# Mutating a minibinder against an Actinomycetes soluble ligand binding domain

The target is a soluble ligand binding domain-containing protein from Actinomycetes, possibly one domain of it.

Target sequence: MVVVDVGGKVRRPGVFTLPAGSRVTDALRAAGGSRPGTDLTGLNRARVLQDGEQVVVGLPAAAAGGAGAGGTPAGAASPPTGQAVPLSLSTATAEQLDALPGVGPVLARHIVEHRAEHGGFRSVAELRDVSGIGERRFADLAPLVRP

Starting binder sequence: SYFNYARASANLRRILGSRKMQKFLKDFGLLMTGIWPEDDSVVANLMDKKGRIHEVKVKVKYGQSIESIVDDIIDEAVDVLNR

Predicted starting complex, target first:
């Protein structure tokens, strides 16, 4: 697979994943095609895409976007709901985890897999490292669990 | 809109390329076939192992960090997959 950035006068400028060997015309199609009236002169639509390439349609060569590192502190925890017994992340069964709000069978399995891989949970904050848990889901779960 | 379109492609690459996003996609057996801005939102198409496409749309605030947007996409994706 190759990842390409399609910009300029296309219907959906964005980042697309295409099979290796795909061509510029395939990237255009993934982006919804060129906007009506777009001048495609100088664009080799038959060219095979390289991974990480930027395809700019109908505009002067764009300045390369600088890589910016985005760092964000953890979001604020929600107030506790008053749960009587927090569920232990290190000992809970997949069924017990599945019972948590916003946790389904797949996410419950990933929590169990994470603790097996890392030898348990050191803190509730370690939930953020589990696949499928973003900031909102973490905030919802944090008051209901303990290490 | 909140999203800075002049820098949208660089931001979208960082979202797809983030460690947390790549781990999530791998662990859930998903392929992000496309990601693009729409108005004040970012839309991602996620293909599962059965070839089904799941569309995930999240609102983006001006100046929101890449990690925060990644978190929002992951949370919404899990919600969509649980429907």
């Amino acid at each position: 697979m190759v990842v390409v950035d399609v910009g300029g006068k296309v219907r959906r400028p964005g980042v697309f994943t295409l099979p290796a060997g795909s061509r510029v015309t395939d990237a255009l199609r993934a982006a919804g095609g060129s906007r009506p009236g777009t001048d495609l002169t100088g664009l080799n639509r038959a060219r095979v895409l390289q991974d990480g390439e930027q395809v700019v349609v109908g505009l002067p060569a764009a300045a390369a976007g600088g890589a910016g590192a985005g760092g964000t502190p953890a979001g604020a925890a929600s107030p506790p709901t008053g749960q009587a017994v927090p569920l232990s992340l290190s000992t809970a069964t997949a069924e017990q985890l599945d019972a948590l709000p916003g946790v389904g069978p797949v996410l419950a399995r990933h929590i169990v897999e994470h603790r097996a891989e890392h030898g348990g949970f050191r803190s509730v904050a370690e939930l953020r490292d589990v696949s499928g848990i973003g900031e909102r889901r973490f905030a919802d779960l944090a008051p209901l669990v303990r290490p | 809109s909140y999203f800075n379109y002049a820098r949208a492609s660089a931001n979208l690459r960082r979202i797809l390329g983030s460690r947390k996003m790549q781990k999530f996609l791998k662990d859930f057996g998903l392929l992000m076939t496309g990601i693009w801005p729409e108005d004040d939102s970012v839309v991602a198409n996620l293909m599962d192992k059965k070839g089904r496409i799941h569309e995930v749309k999240v609102k983006v605030k001006y100046g929101q960090s890449i990690e925060s947007i990644v978190d929002d996409i992951i949370d919404e994706a899990v919600d969509v997959l649980n429907r």

All structures and binding effects here are computed, not measured, and may be mistaken.

## The binder's first and third helices

The first variant combines Ala10→Tyr and Asp79→Trp in the binder, and is predicted to impair binding. Ala10, in helix 1, only grazes target Gly66, whereas Asp79, in helix 3, forms salt bridges with target Arg136 and Arg137. The variant has no reliable pose. Losing those charge pairs is a plausible cause, though the tyrosine could also contribute.

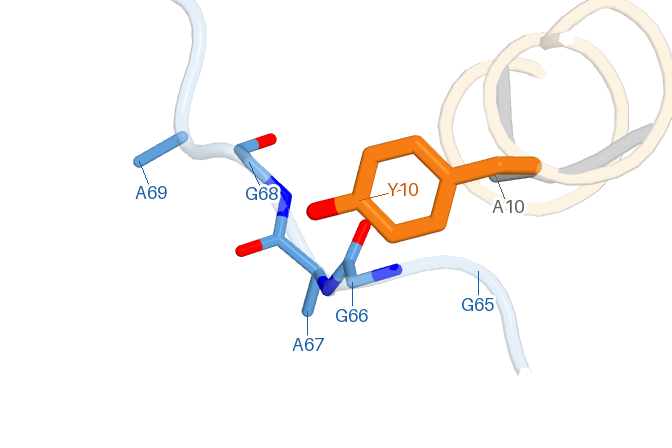
Ala10→Tyr near target Gly65 to Ala69, laid onto the earlier design's pose, with the old side chain gray, the new one orange and target residues blue. In every panel, a dashed line is a polar contact in that particular model; the description keeps to bonds found in a majority of the models.

Ala10→Val with Asp75→Phe also gives a poorer predicted binder than the start. Asp75, in helix 3, hydrogen-bonds to the backbone of target Gly134, Arg136 and Arg137 and forms a salt bridge with Arg137. A phenyl ring can do neither, which may be why no convincing complex emerges, but the two mutations are not tested apart.

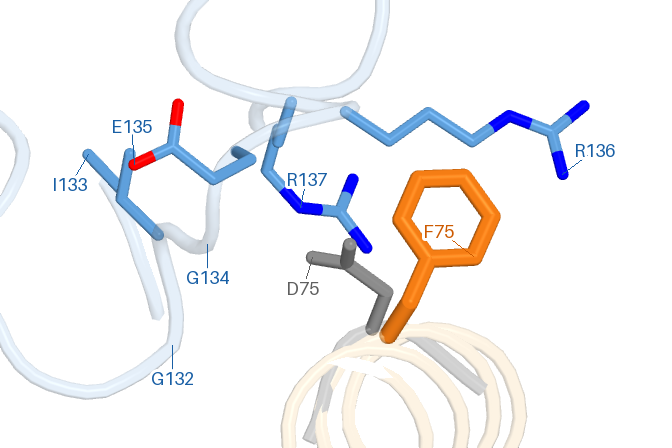
Asp75→Phe beside target Gly132 to Arg137.

With Ile74→Met, predicted binding is essentially unchanged. Ile74, in helix 3, rests against target Gly132, and the flexible methionine reaches Ile133 as well. Meanwhile, the binder's Lys20 loses a hydrogen bond to the Ile133 backbone, so gain and loss may cancel. The start remains the running best.

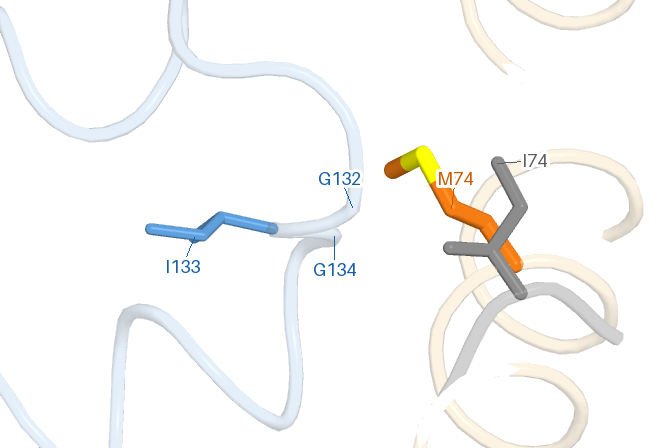
Ile74→Met beside target Gly132, Ile133 and Gly134.

Arg14→Leu makes no appreciable difference to predicted binding. This helix 1 arginine merely brushes target Gly68, and leucine finds no lasting partner, so there seems to be little at stake here. Arg14 stays.

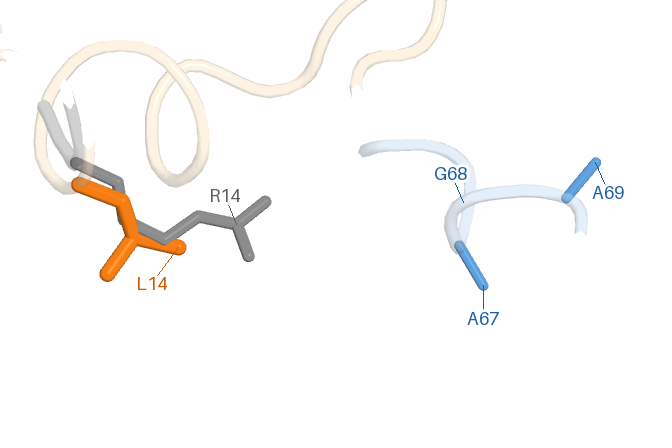
Arg14→Leu near target Ala67, Gly68 and Ala69.

Ile74→Trp is predicted to impair binding. The packing on target Gly132 gives way to a complex with no dependable pose. Since isoleucine and methionine both fit, the large, rigid indole is probably too bulky for a spot so close to the target's backbone.

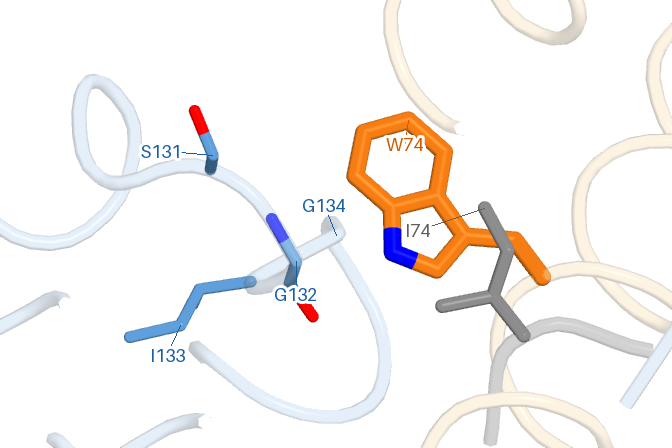
Ile74→Trp beside target Ser131 to Gly134.

Arg13→Phe and Arg14→Tyr together leave predicted binding about where it was. Arg13 packs against target Val15 and hydrogen-bonds to the Gly52 backbone, while Phe13 only skims Val3 and Val15. Tyr14 barely reaches target Ala67, and the binder's Asp75 adds a hydrogen bond to the backbone of target Glu135. Neither ring finds much to pack on, and neither is kept.

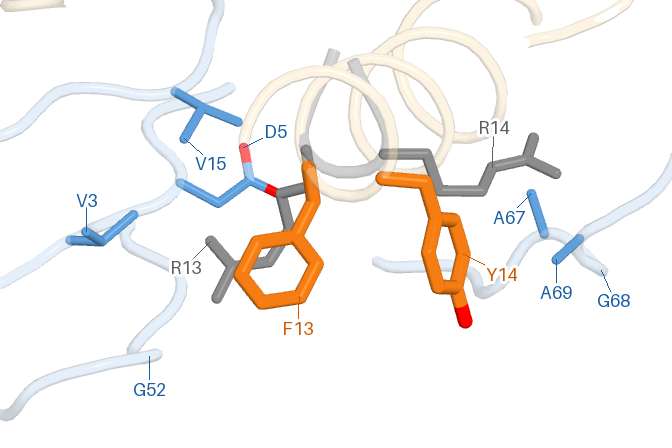
Arg13→Phe and Arg14→Tyr with target Val3, Asp5, Val15, Gly52 and Ala67 to Ala69.

Predicted binding is reduced by Phe24→Gln with Asp75→Gln. Phe24, in helix 2, lies against target Gly132, where the absence of a side chain lets a ring approach the backbone. Glutamine removes that flat surface at position 24, and at 75 it is longer than aspartate and uncharged. Either change could explain why the pose becomes uncertain.

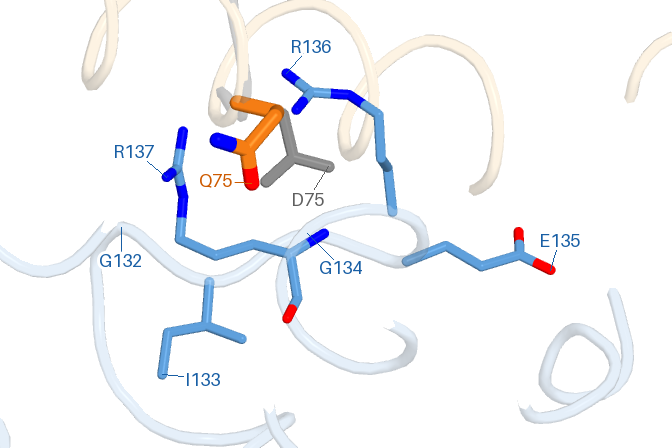
Asp75→Gln beside target Gly132 to Arg137, laid onto the earlier design's pose.

## The binder's strand and C-terminal region

Thr33→Ser is about neutral for predicted binding. Thr33 sits in the binder's first strand and pairs with target Thr17 through a hydrogen bond between the two backbones. Serine preserves it, as expected for a bond that uses no side-chain atoms. The start is still the running best.

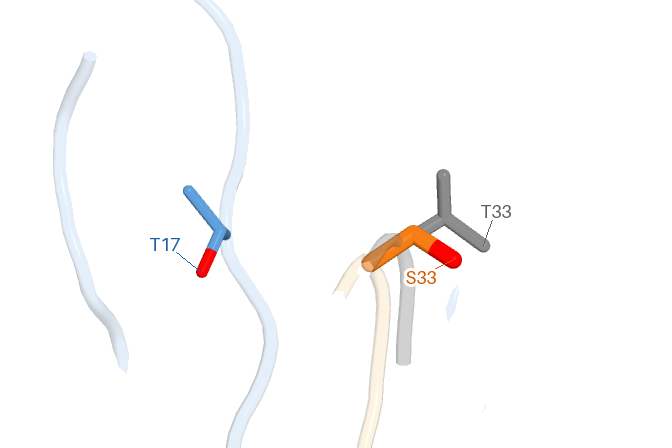
Thr33→Ser beside target Thr17.

Asn82→Asp is predicted to improve binding. Asn82, in the binder's C-terminal loop, makes only glancing contact with target Gly102 and Gly104. Aspartate hydrogen-bonds to the backbone of Gly104, Val106 and Leu107 and packs against the first two, while the binder's Val78 gains contact with Leu107.

These target residues lie at the start of a helix, where backbone NH groups lack partners and the helix dipole favors negative charge. The carboxylate probably caps that helix end. This variant becomes the running best.

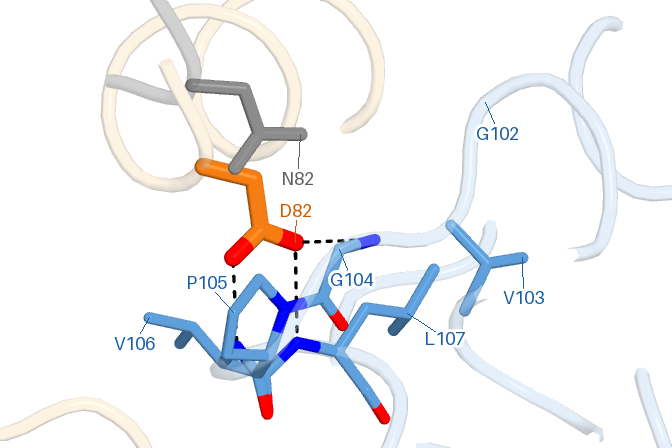
Asn82→Asp beside target Gly102 to Leu107.

Adding Tyr5→Gly and Asp75→Ser yields a poorer predicted binder, with no trustworthy pose. Tyr5 has no consistent target contact in the running best, though glycine could loosen helix 1. Serine is short and neutral, and is unlikely to replace Asp75's bonds to target Gly134, Arg136 and Arg137. Large, polar and small replacements for Asp75 have all fared poorly, which suggests the carboxylate matters, although each came with a second mutation.

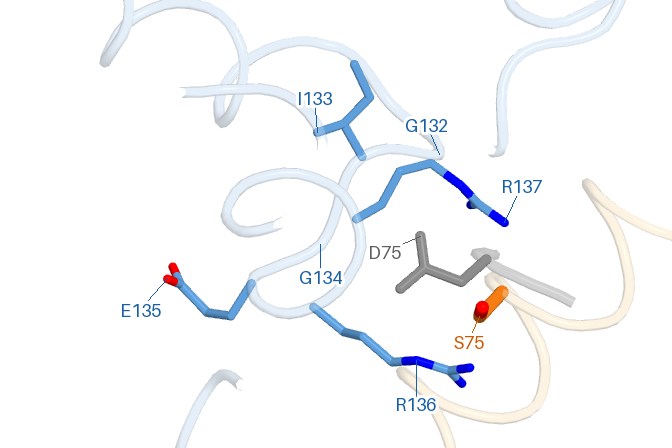
Asp75→Ser beside target Gly132 to Arg137.

Thr33→Ile has no clear effect on predicted binding. The pose shifts, yet the backbone bond to target Thr17 survives. As with serine, the side chain seems secondary to the strand pairing, and the running best keeps Thr33.

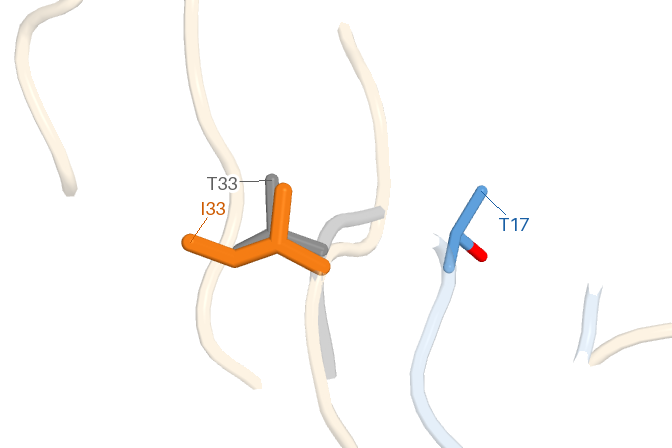
Thr33→Ile beside target Thr17.

## Helix 2 and its neighbors

Gly17→Glu with Phe28→Trp is predicted to improve binding greatly. Position 17, in helix 1, has no persistent target contact before or after. Phe28, in helix 2, packs against target Val106, His110, Ser131 and Gly132. Tryptophan keeps all of these, extends to Leu107, and hydrogen-bonds to His110 and the Ser131 backbone. Elsewhere in the binder, Asp75 gains a hydrogen bond from its own backbone to target Arg136, and Val78 loses touch with Leu107.

The indole offers a broader surface and an NH donor that phenylalanine lacks, making it the likelier source of the gain. Glutamate might also help by stabilizing helix 1, so the credit cannot be divided with certainty. Both mutations enter the new running best.

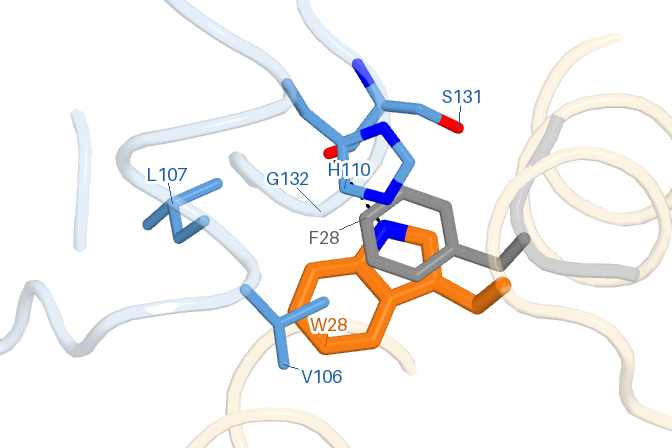
Phe28→Trp among target Val106, Leu107, His110, Ser131 and Gly132.

Ala6→Ile with Trp28→Phe sharply reduces predicted binding. Ala6, in helix 1, has no regular partner, and isoleucine only grazes target Ala64. Phenylalanine gives up the tryptophan's hydrogen bonds and its reach to target Leu107, and the pose moves. The binder's Lys20 and Asp75 each lose a hydrogen bond, while Asp71 gains one and Val78 returns to Leu107. Glu17 is still present, which strengthens the case for Trp28, though Ile6 may share the blame.

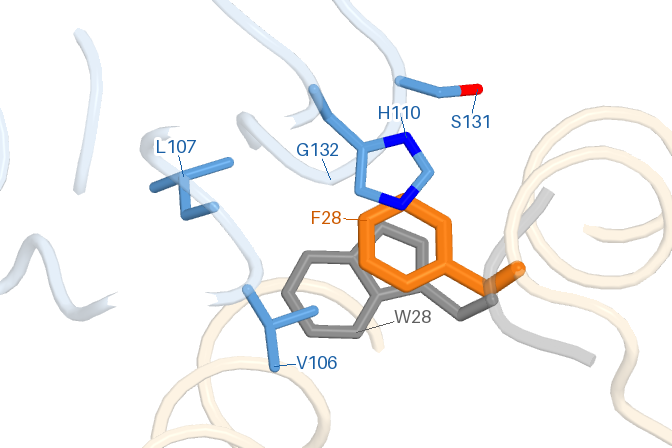
Trp28→Phe among target Val106, Leu107, His110, Ser131 and Gly132.

The pair Arg13→Trp and Lys20→Leu is predicted to impair binding. In the running best, Arg13 only lightly contacts target Asp5 and Val15, whereas tryptophan packs on Val3, Val4, Val15 and Gly52. Lys20, in helix 2, hydrogen-bonds to the backbone of target Ile133, but leucine just brushes Arg128, with which the binder's Asp71 now forms a salt bridge. The Lys20 bond also vanished with Ile74→Met at no apparent cost, so the contacts do not readily explain this decline.

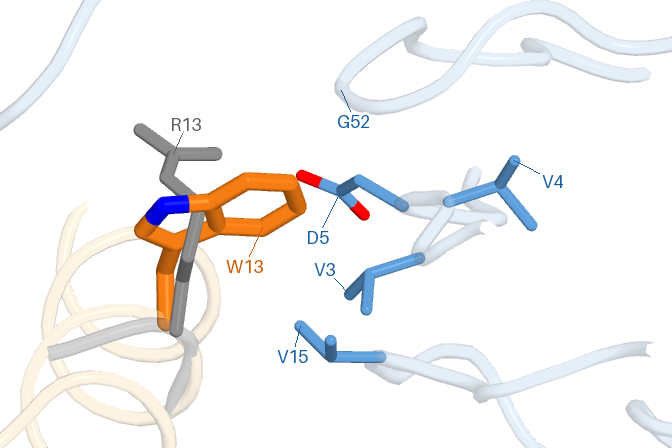
Arg13→Trp with target Val3, Val4, Asp5, Val15 and Gly52.

Predicted binding holds roughly steady with Ile35→Leu. Ile35, in the binder's first strand, both pairs with the backbone of target Val15 and packs against that residue. Leucine retains the backbone bond but not the packing, and the binder's Thr33 loses its bond to target Thr17. The strand appears to tolerate some loosening, but the mutation is not carried forward.

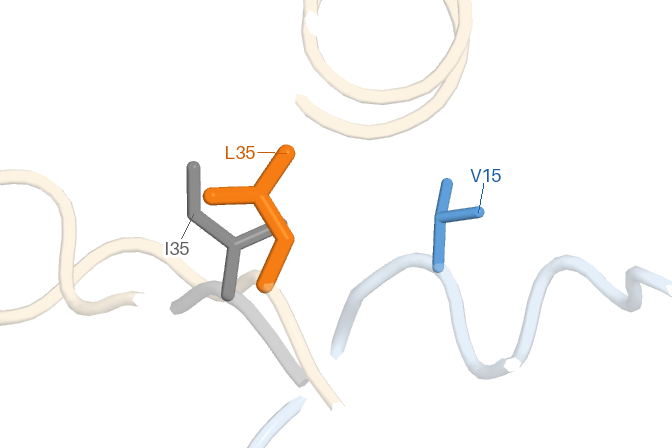
Ile35→Leu beside target Val15.

## Around target Gly132 and Val106

Phe24→Arg makes a far poorer predicted binder. The ring's contact with target Gly132 is replaced by no well-defined pose at all. Arginine puts a charge where a nonpolar face lay against the backbone, in a region that already carries target Arg128. This single mutation shows that the predictions are sensitive to position 24, and it fits the earlier decline with glutamine there.

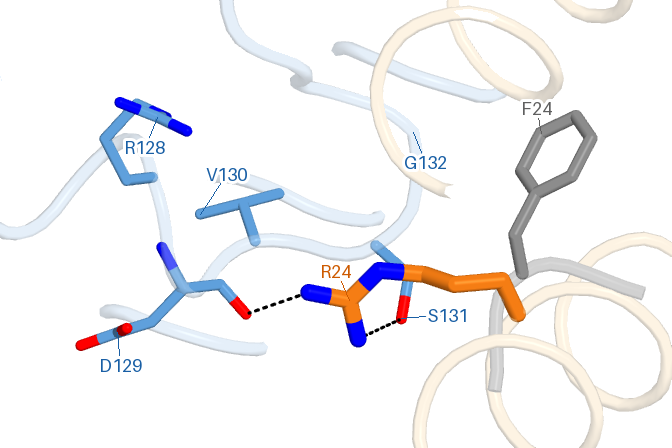
Phe24→Arg near target Arg128 to Gly132.

Arg7→Tyr with Trp28→Met is predicted to impair binding severely, and leaves the pose unresolved. Arg7, in helix 1, only skirts target Gly66 to Gly68, while Trp28 spans Val106, Leu107, His110, Ser131 and Gly132. Methionine is hydrophobic but has neither the broad ring nor its NH. That is the more likely cause, although the tyrosine is not tested alone.

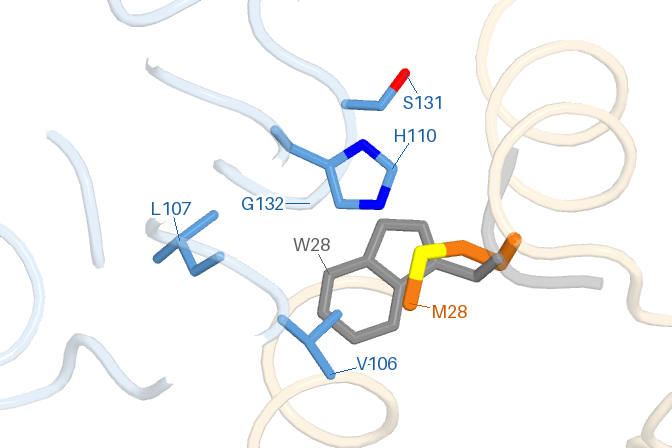
Trp28→Met among target Val106, Leu107, His110, Ser131 and Gly132.

With Asp82→Asn, predicted binding is greatly reduced. The hydrogen bonds to the backbone of target Gly104, Val106 and Leu107 disappear, leaving faint contact with Gly102 to Gly104. The two side chains are nearly the same size, so the charge and the second acceptor oxygen probably make the difference. Tested alone in both directions, this position has the clearest preference.

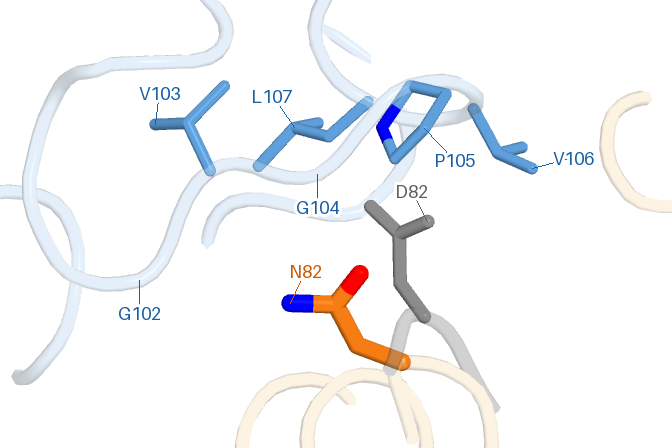
Asp82→Asn beside target Gly102 to Leu107.

## What this target wants from a binder

The best design overall carries Gly17→Glu, Phe28→Trp and Asn82→Asp. It is a far better predicted binder than the start, and its interface is modelled with confidence.

Final binder sequence: SYFNYARASANLRRILESRKMQKFLKDWGLLMTGIWPEDDSVVANLMDKKGRIHEVKVKVKYGQSIESIVDDIIDEAVDVLDR

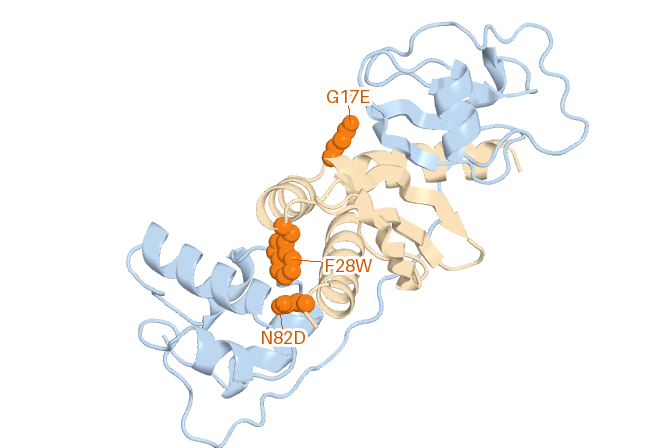
The whole final complex, with the target pale blue, the binder pale orange and the side chains that differ from the start as orange spheres.

The predictions favor carboxylates at the starts of two target helices. The binder's Asp82 meets the backbone of target Gly104, Val106 and Leu107, and Asp75 meets that of Gly134 to Arg137. Asp79 adds salt bridges to target Arg136 and Arg137. The support for Asp82 is direct, while that for Asp75 and Asp79 comes from paired mutations.

Between these sites, the predictions favor well-fitted rings and nonpolar side chains. Tryptophan at binder position 28 combines packing with hydrogen bonds to target His110 and Ser131. Against target Gly132, position 24 suits phenylalanine, and position 74 takes a medium-sized residue such as isoleucine or methionine.

The binder's strand pairs with target Val15 and Thr17 through its backbone, and tolerates the substitutions tried at positions 33 and 35. The mutations at positions 13 and 14 bring no predicted gain, even where a variant adds packing.

By these predictions, a binder should avoid neutral replacements for the three aspartates, arginine at 24, tryptophan at 74, and phenylalanine or methionine in place of Trp28.